# Editing a minibinder against SH2 domain-containing protein 2A

The target is the SH2 domain of human SH2 domain-containing protein 2A.

Target sequence: WFHGFITRREAERLLEPKPQGCYLVRFSESAVTFVLTYRSRTCCRHFLLAQLRDGRHVVLGEDSAHARLQDLLLHYTAHPLSPYGETLTEPL

Starting minibinder: GLSSSDAGIHRYLLRALAALFKVYESGKYKAEDEMARKVQELNKEAARRYLGVEPSRETVKRWVRNFRKNPEKFREKYEELKRRLQ

This is the structural model for those sequences.
Amino acid sequence: WFHGFITRREAERLLEPKPQGCYLVRFSESAVTFVLTYRSRTCCRHFLLAQLRDGRHVVLGEDSAHARLQDLLLHYTAHPLSPYGETLTEPL
Amino acid sequence: GLSSSDAGIHRYLLRALAALFKVYESGKYKAEDEMARKVQELNKEAARRYLGVEPSRETVKRWVRNFRKNPEKFREKYEELKRRLQ
């Protein structure tokens, strides 16, 4: 699931042929932060992952914080991401 | 600072960046695949310890390719990660 220093374009290319909800985590090209990238219906969606002062991870714009990045990913296989209302399905 | 529960993945990133610089600056490897293999070798223990999986050779080749296009951008990331882990 962890793809590190790949670009946004590379992530989109990798996910393009995959089923809806297929996902990866990469490191941002422009900031020292993680990006959750997943295959939506017709395109990929990209969400910045913020880190709270206590070290928990949260998707920027969401309110569910998790101690481990893997816990965050698992959470969103069962709970839709706003505003698109889609869940994650499987790691790439 | 980062919490101890998160420090692992950020420490992995720091080691991976250090390996990229070491392999690139050595001048010993010409092909992206050879550079990627050496970067994987240098980070094998760290990947297992901090990440729990080993990134594939193809993934690391993408890192090498992206690194070679703009090494200074990767140095900026390295220095920022160092500051955050202190």
């Amino acid at each position: 699931w962890f793809h590190g220093f790949i670009t946004r374009r590379e992530a989109e290319r990798l996910l393009e042929p995959k089923p809806q909800g297929c996902y990866l985590v990469r490191f941002s090209e422009s900031a020292v932060t993680f990006v959750l990238t997943y295959r939506s219906r017709t395109c990929c969606r990209h969400f910045l992952l913020a880190q709270l002062r206590d070290g928990r991870h949260v998707v920027l714009g969401e309110d569910s914080a998790h101690a481990r990045l893997q816990d965050l990913l698992l959470h969103y296989t069962a709970h839709p991401l706003s505003p698109y209302g889609e869940t994650l399905t499987e790691p790439l | 600072g980062l919490s101890s529960s998160d420090a692992g993945i950020h420490r992995y990133l720091l080691r991976a960046l250090a390996a990229l610089f070491k392999v690139y600056e050595s001048g010993k490897y010409k092909a992206e695949d050879e550079m990627a293999r050496k970067v994987q070798e240098l980070n094998k223990e760290a990947a297992r310890r901090y990440l729990g999986v080993e990134p594939s050779r193809e993934t690391v080749k993408r890192w090498v390719r992206n690194f070679r296009k703009n090494p200074e951008k990767f140095r900026e990331k390295y220095e920022e990660l160092k500051r955050r882990l202190q």

All structures and binding effects described here are computed predictions, and none is an experimental measurement.

## 1. I9L, L13T and L51V

The first round combines I9L and L13T in helix 1 with L51V in helix 2, and predicted binding is stronger. Binder Leu9 keeps the target's Trp1, Phe2 and Phe34 but releases Leu69. The smaller Thr13 retains target Phe5 and Phe27 while giving up Phe2 and Phe34, and position 51 shifts from target Phe2 to Trp1. Binder Ala16 newly meets target Phe5. Less bulk may let the binder settle against this aromatic surface, although no single edit can be credited. All three enter the baseline.

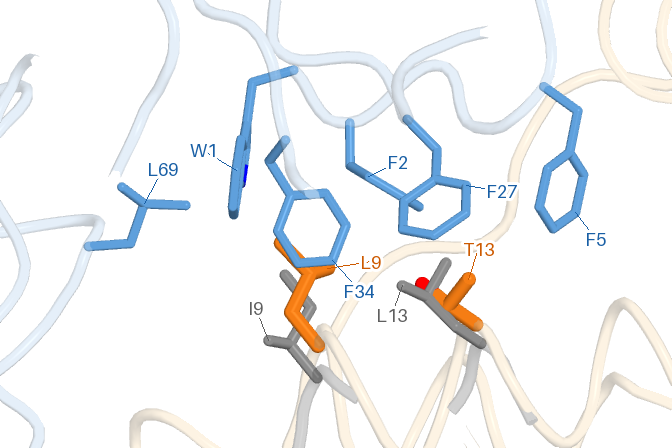
I9L and L13T near target Trp1, Phe2, Phe5, Phe27 and Phe34, with old side chains gray, new ones orange and target residues blue. Throughout, dashed lines are the polar contacts of just the one model drawn; a bond that most other predictions lack is treated as absent in the text.

## 2. L17Y and E80M

With L17Y in helix 1 and E80M in helix 4, predicted binding is much weaker. In the baseline, Leu17 rests against target Phe5 and Glu80 against target Val32. The variant cannot be placed reliably, so its contacts are unknown. Tyrosine may be too large beside a ring that several binder residues already surround.

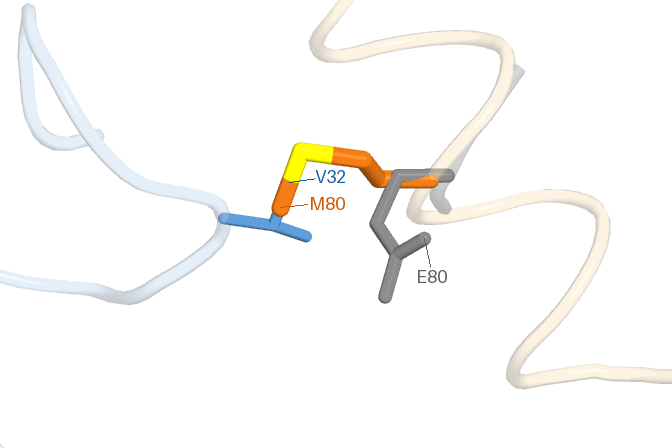
E80M beside target Val32, with the variant overlaid on the baseline pose.

## 3. L9M and T13K

L9M and T13K, both in helix 1, greatly weaken predicted binding. Baseline Leu9 and Thr13 lie on the target's aromatic patch, and the variant has no dependable binding geometry. Burying a charged lysine against target Phe5 and Phe27 is a plausible cost, but its effect is not separated from the methionine's.

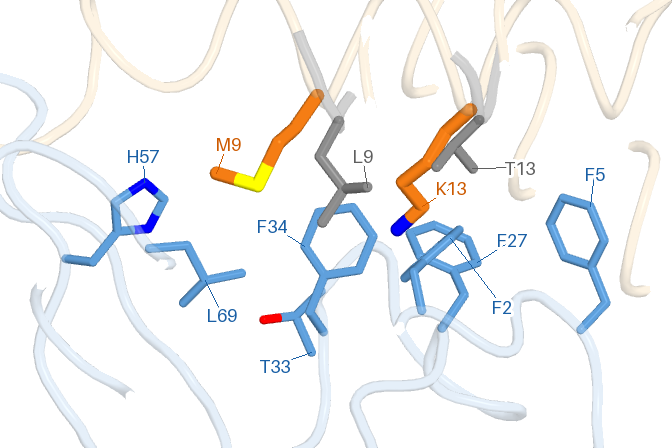
L9M and T13K superimposed on the baseline pose, near target Phe2, Phe5, Phe27, Phe34 and Leu69.

## 4. N66K and K73E

Predicted binding falls sharply after N66K in helix 3 and K73E in helix 4. Binder Asn66 hydrogen-bonds to target Glu10 and to the backbone of target Phe5, whereas Lys73 only grazes target Glu29 and Ser30. No trustworthy complex emerges. Lysine could complement the charge of Glu10, but it probably cannot reproduce the bridging geometry of a short amide.

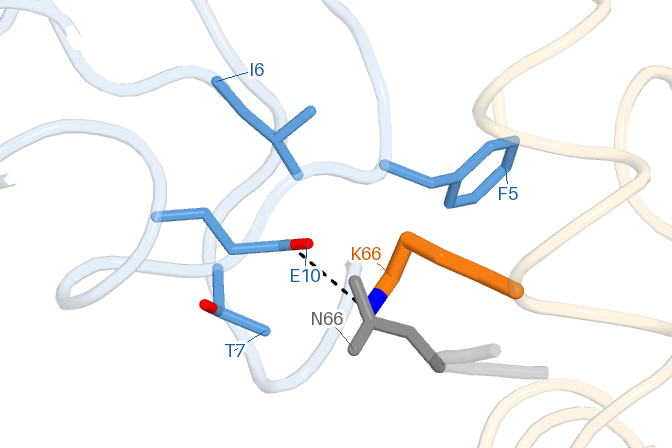
N66K with target Phe5, Ile6, Thr7 and Glu10.

## 5. N66Y and K77R

Pairing N66Y with K77R gives much weaker predicted binding. In helix 4, baseline Lys77 lies across target Phe27 and Val32 and hydrogen-bonds to the backbone of target Ser28 and Glu29. The variant's placement is uncertain. Tyrosine may disrupt the Asn66 bridge, and arginine, though still positive, may fit the target loop less well.

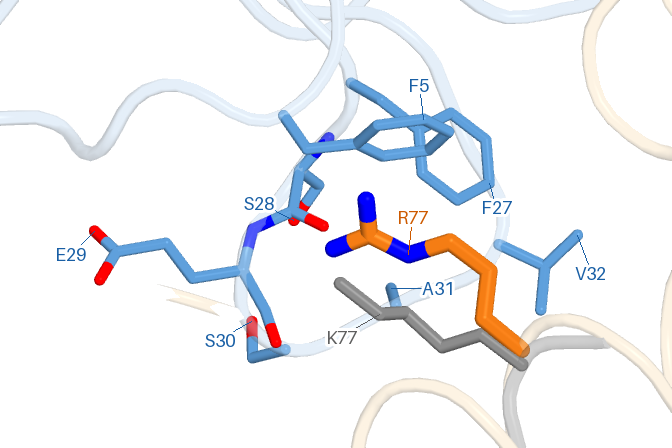
K77R overlaid on the baseline pose, beside target Phe5 and the stretch from Phe27 to Val32.

## 6. Q40R, R62H and Y78K

This round introduces Q40R, R62H and Y78K in helices 2, 3 and 4, and predicted binding is far weaker. Of the original residues, only Arg62 steadily touches the target, at Ile6, Glu10 and Leu14. Without a reliable model of the variant, contacts cannot identify the cause. The other two edits could act through the binder's own fold.

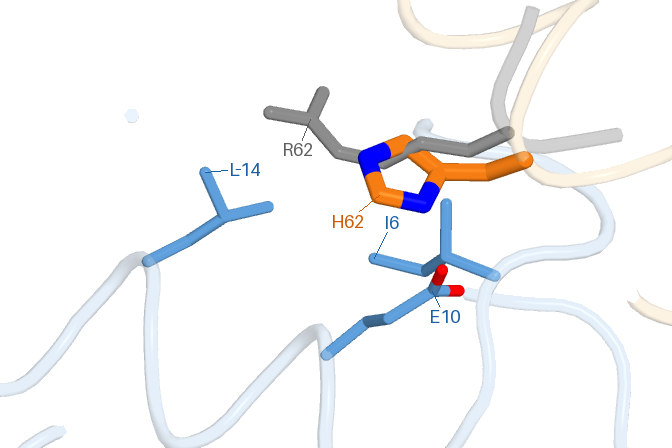
R62H placed on the baseline pose, with target Ile6, Glu10 and Leu14.

## 7. T59S, W63Q and K73N

T59S, W63Q and K73N together make predicted binding much weaker. In baseline helix 3, Thr59 touches target His3, while Trp63 covers target His3, Gly4 and Phe5 and hydrogen-bonds to the His3 backbone. The variant finds no well-defined position. Loss of the broad indole ring is a likely reason, since glutamine can donate a hydrogen bond but offers far less packing surface.

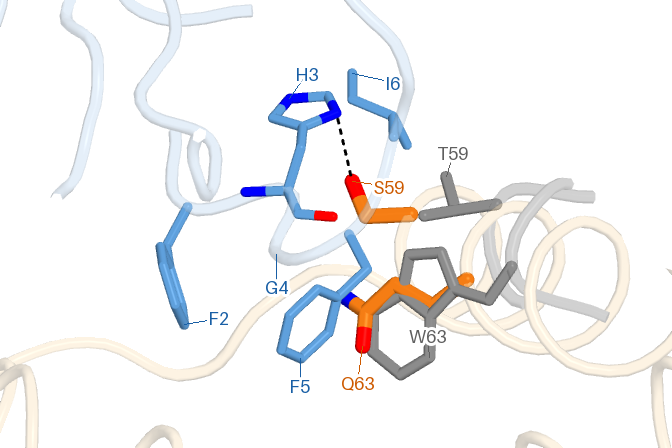
W63Q and T59S along target residues Phe2 to Ile6.

## 8. L9I and L17Q

Predicted binding is far weaker with L9I and L17Q in helix 1. Baseline Leu9 contacts target Trp1, Phe2 and Phe34, and Leu17 contacts target Phe5; the new contacts cannot be assigned. Isoleucine was accommodated in the starting design, so suspicion falls mainly on placing a polar glutamine against the Phe5 ring.

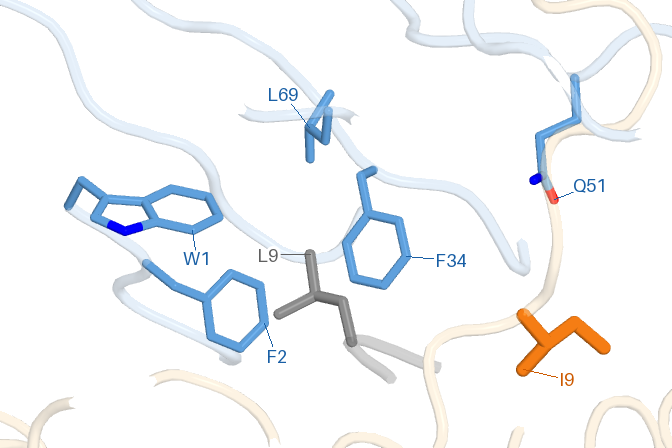
L9I superimposed on the baseline pose, near target Trp1, Phe2, Phe34 and Leu69.

## 9. S3A and D6E

S3A in the N-terminal loop and D6E in helix 1 weaken predicted binding. Binder position 3 has no lasting target contact before or after. Asp6 brushes target Gln51, Gly55, His57, Ala67 and Arg68, but Glu6 holds no steady contact here, and binder Leu9 loses target Trp1. The start of the helix appears to sit less closely. The round 1 design remains the baseline.

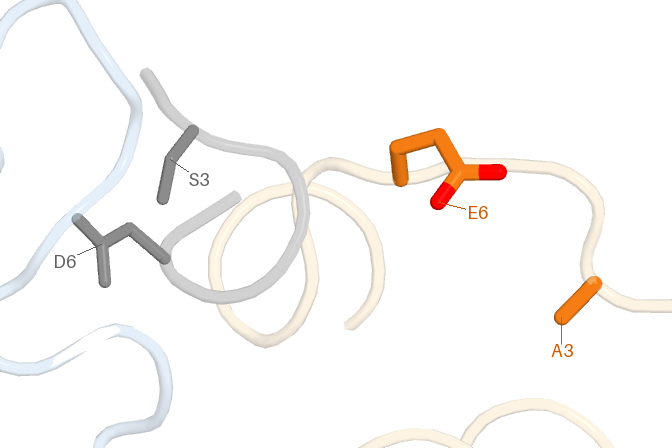
D6E and S3A with the old binder overlaid on the new pose, where no target residue is near enough to draw.

## 10. N43V and R62H

N43V in helix 2 and R62H in helix 3 strengthen predicted binding. His62 gives up arginine's packing against target Ile6 and Leu14, but stays against target Glu10 and adds a hydrogen bond to it. Position 43 makes no steady target contact in either form. Binder Val51 gains packing with target Phe2 and a hydrogen bond from its own backbone to target Trp1, perhaps because helix 2 adjusts.

Both edits are carried forward. Because R62H also appeared in round 6, that loss probably involved its companion edits.

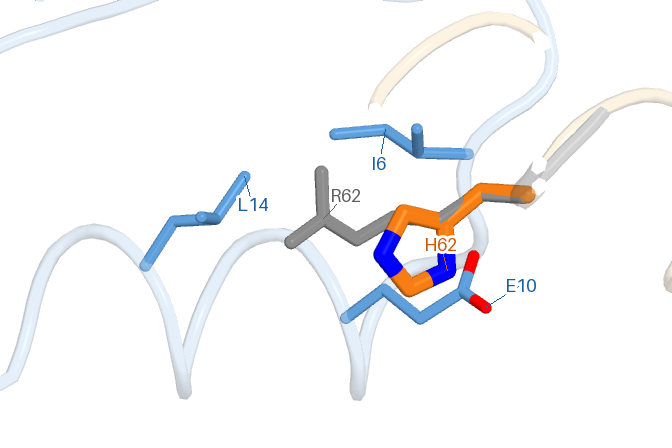
R62H beside target Ile6, Glu10 and Leu14.

## 11. T13L and N66Q

After T13L and N66Q, predicted binding is much weaker. Leu13 adds target Phe2 to the Phe5, Phe27 and Phe34 that Thr13 touches in this baseline. Gln66 loses the hydrogen bonds to target Glu10 and the Phe5 backbone, and leans on target Thr7 instead. Binder Lys73 and Leu81 gain contacts with target Glu29 and Phe27, while binder Thr59 and Lys77 lose target His3 and Val32, respectively.

Glutamine is only one methylene longer than asparagine, which suggests that reach matters at position 66, although the bulkier Leu13 may contribute.

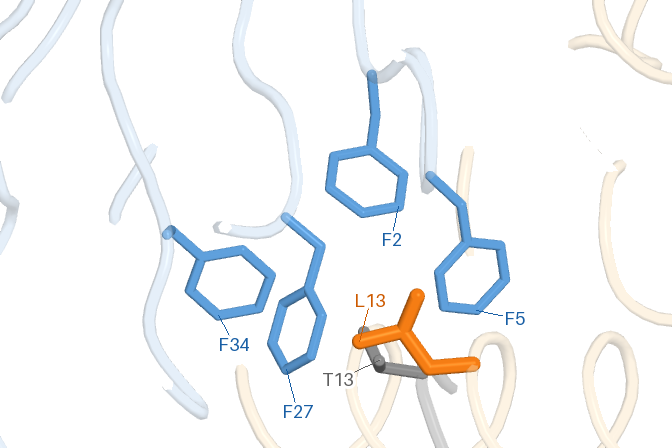
T13L among target Phe2, Phe5, Phe27 and Phe34.

## 12. R15P and H62R

Combining R15P with H62R leaves predicted binding far weaker. Binder Arg15 has no regular target contact, but it lies within helix 1, where proline would interrupt backbone hydrogen bonding. The reversion also removes the histidine that bonds to target Glu10. No credible complex is obtained, so distortion of the helix is only an inference.

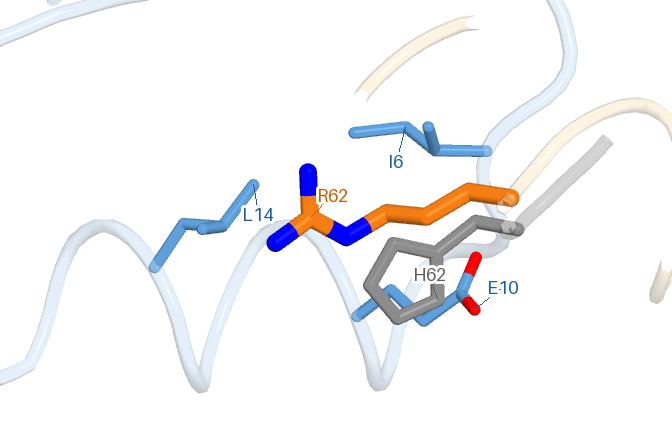
H62R with target Ile6, Glu10 and Leu14.

## 13. D6E and L9M

With D6E and L9M in helix 1, predicted binding is stronger. The long, flexible Met9 keeps target Trp1, Phe2 and Phe34 and also reaches Leu69. Glu6 lies against target Gly55 and Ala67, and its backbone hydrogen-bonds to target Gln51 and His57. Binder Ser5 now meets target Arg68, and the backbone of binder Tyr50 bonds to target Gln70.

Both edits join the baseline. Each appeared earlier in a losing pair, so either they support one another or their former partners caused those losses.

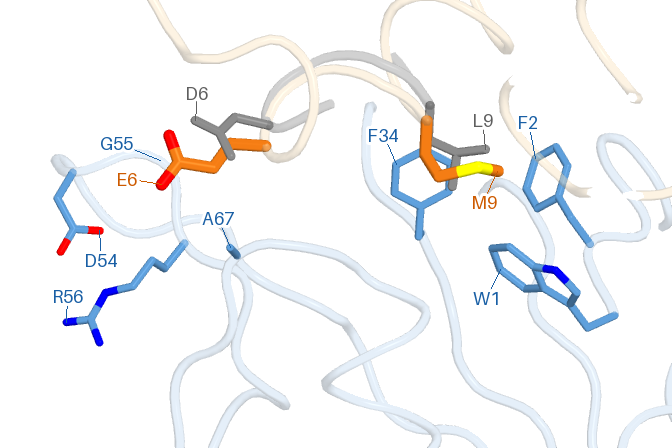
D6E and L9M near target Trp1, Phe2, Phe34, Gly55 and Ala67.

## 14. E6K, H62D and N66D

Predicted binding drops steeply with E6K, H62D and N66D. Baseline His62 and Asn66 both hydrogen-bond to target Glu10, and two aspartates would be expected to repel that carboxylate. Lys6 also reverses a charge beside target Gly55 and Ala67. The variant's arrangement is unresolved, and these effects cannot be separated.

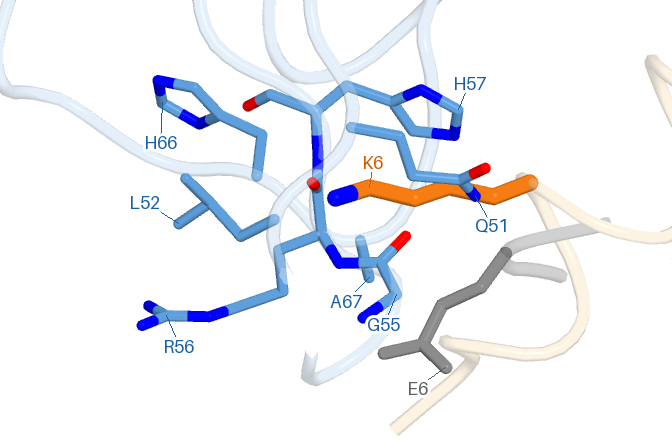
E6K overlaid on the baseline pose, near target Gln51, Gly55, His57 and Ala67.

## 15. E6D and H10Q

E6D and H10Q in helix 1 leave predicted binding essentially unchanged. Asp6 preserves the backbone hydrogen bonds and the contact with target Gly55, but no longer reaches Ala67. Gln10 stays on target Phe34 and adds a hydrogen bond to target Gln51, while binder Lys77 loses target Val32. The gains and losses may cancel, and neither edit is kept.

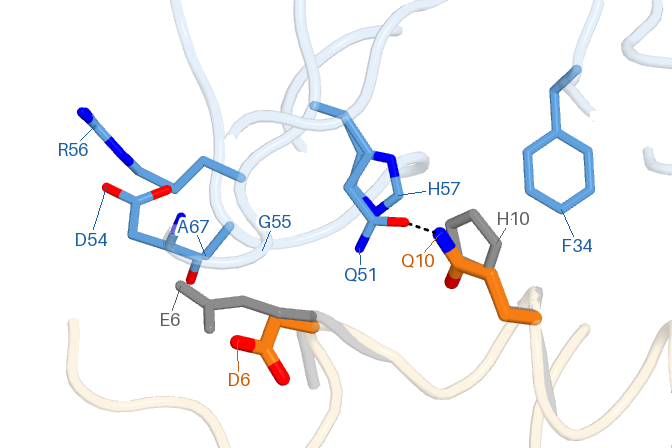
E6D and H10Q with target Phe34, Gln51, Gly55, His57 and Ala67.

## 16. E6R and M9S

The edits E6R and M9S make predicted binding much weaker. The variant has no reliable placement. Serine is probably too small and polar to replace Met9 among target Trp1, Phe2, Phe34 and Leu69. Arginine at binder position 6 may also be poorly suited to a region that includes target Arg56 and Arg68.

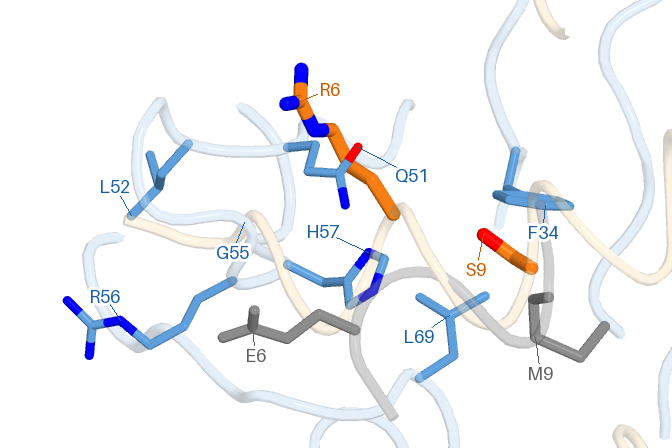
M9S and E6R set on the baseline pose, near target Phe34, Gln51, Arg56, His57 and Leu69.

## 17. L2A and M9G

Predicted binding is far weaker for L2A with M9G. Leu2, in the binder's N-terminal loop, only skims target Gln51 and Gly55, so Met9 seems the greater loss. Glycine removes its hydrophobic packing and tends to destabilize helices, although the modelled complex is too uncertain to confirm either effect.

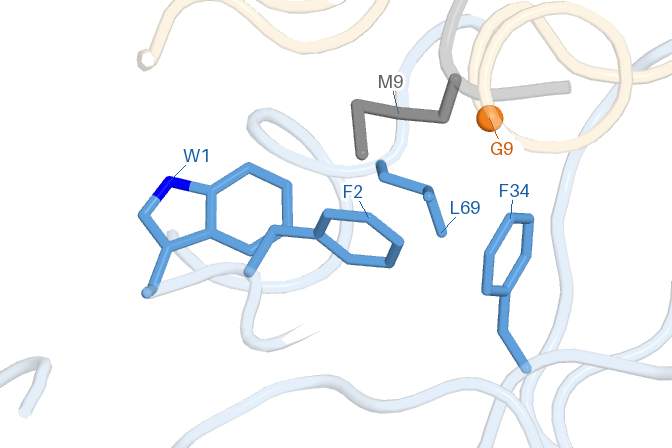
M9G beside target Trp1, Phe2, Phe34 and Leu69.

## 18. L17Y and W63M

L17Y and W63M sharply weaken predicted binding. Baseline Leu17 and Trp63 meet target Phe5 from helices 1 and 3, and the variant yields no convincing bound structure. Methionine lacks the flat ring and the hydrogen-bond donor that tryptophan presents to target His3. Tyrosine may crowd the site, as proposed in round 2.

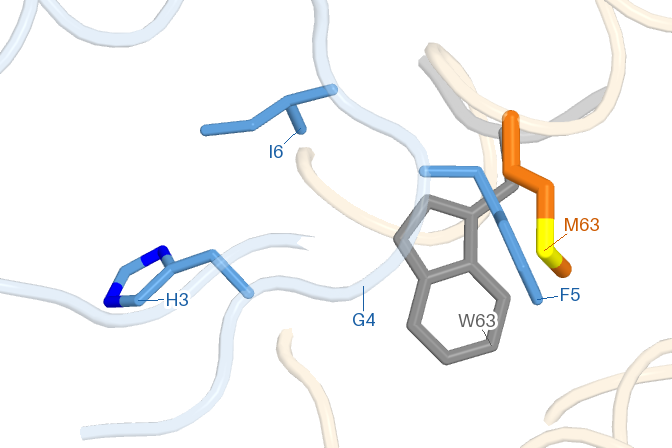
W63M superimposed on the baseline pose, with target His3, Gly4, Phe5 and Ile6.

## 19. E6P, L17V and R84K

With E6P, L17V and R84K, predicted binding is much weaker. Pro6, which has no backbone NH, keeps target Gly55 and the bond to His57 but loses Ala67 and the bond to Gln51. Val17 still touches target Phe5, and Lys84 in helix 4 preserves arginine's packing and hydrogen bond at target Val32. Binder Ser5 and Lys77 lose target Arg68 and Val32, respectively, while His62 gains target Ile6. A looser start to helix 1 may contribute, but these modest changes do not fully explain so large a drop.

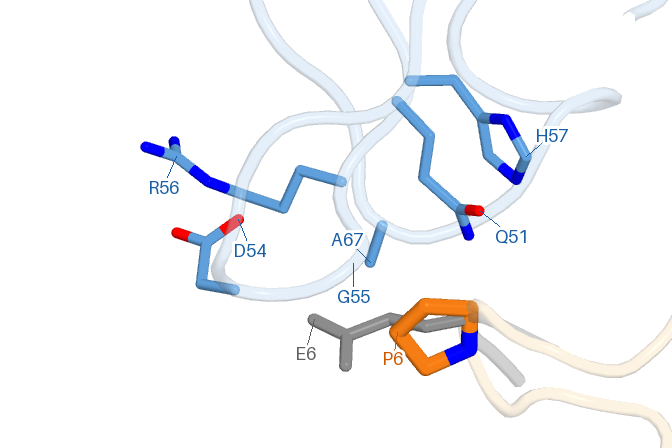
E6P near target Gln51, Gly55, His57 and Ala67.

## The final design and what the target favors

The best design is the baseline from round 13. It differs from the start by D6E, I9M, L13T, N43V, L51V and R62H. Its predicted binding is far stronger than the starting design's, and its interface is modelled with confidence.

Final sequence: GLSSSEAGMHRYTLRALAALFKVYESGKYKAEDEMARKVQELVKEAARRYVGVEPSRETVKHWVRNFRKNPEKFREKYEELKRRLQ

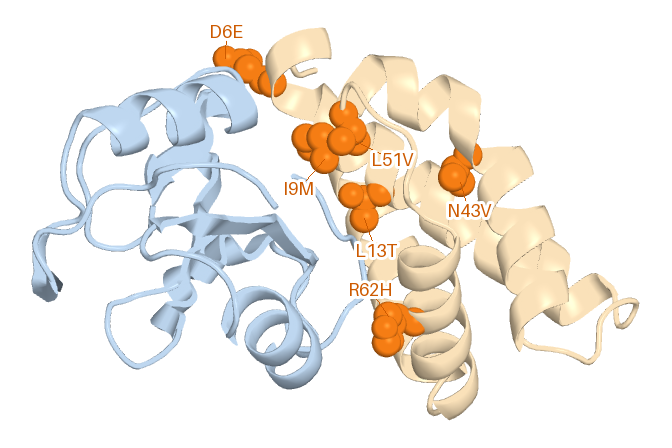
The whole final complex, with the target pale blue, the binder pale orange and side chains that differ from the start as orange spheres.

The predictions favor a binder that covers the target's aromatic patch of Trp1, Phe2, Phe5, Phe27 and Phe34 with uncharged side chains of suitable size. In the binder, this means a long hydrophobic residue such as methionine at position 9, compact Thr13 and Val51, leucine at 17, and tryptophan at 63 to combine packing with a hydrogen bond to the target backbone.

Around that patch, the predictions favor His62 and Asn66 as partners for target Glu10. They also favor an acidic residue at binder position 6, alongside Met9, with its backbone bonded to target Gln51 and His57. Position 10 appears to accept histidine or glutamine. Binder Lys77, Glu80, Leu81 and Arg84 complete the interface along target Phe27 to Val32.

Every round changes several residues, so these individual preferences remain inferences. The predictions disfavor designs that replace Leu17, Trp63 or Asn66, shrink position 9 to serine or glycine, put positive charge at 6 or 13, set acids against target Glu10, or introduce proline into helix 1.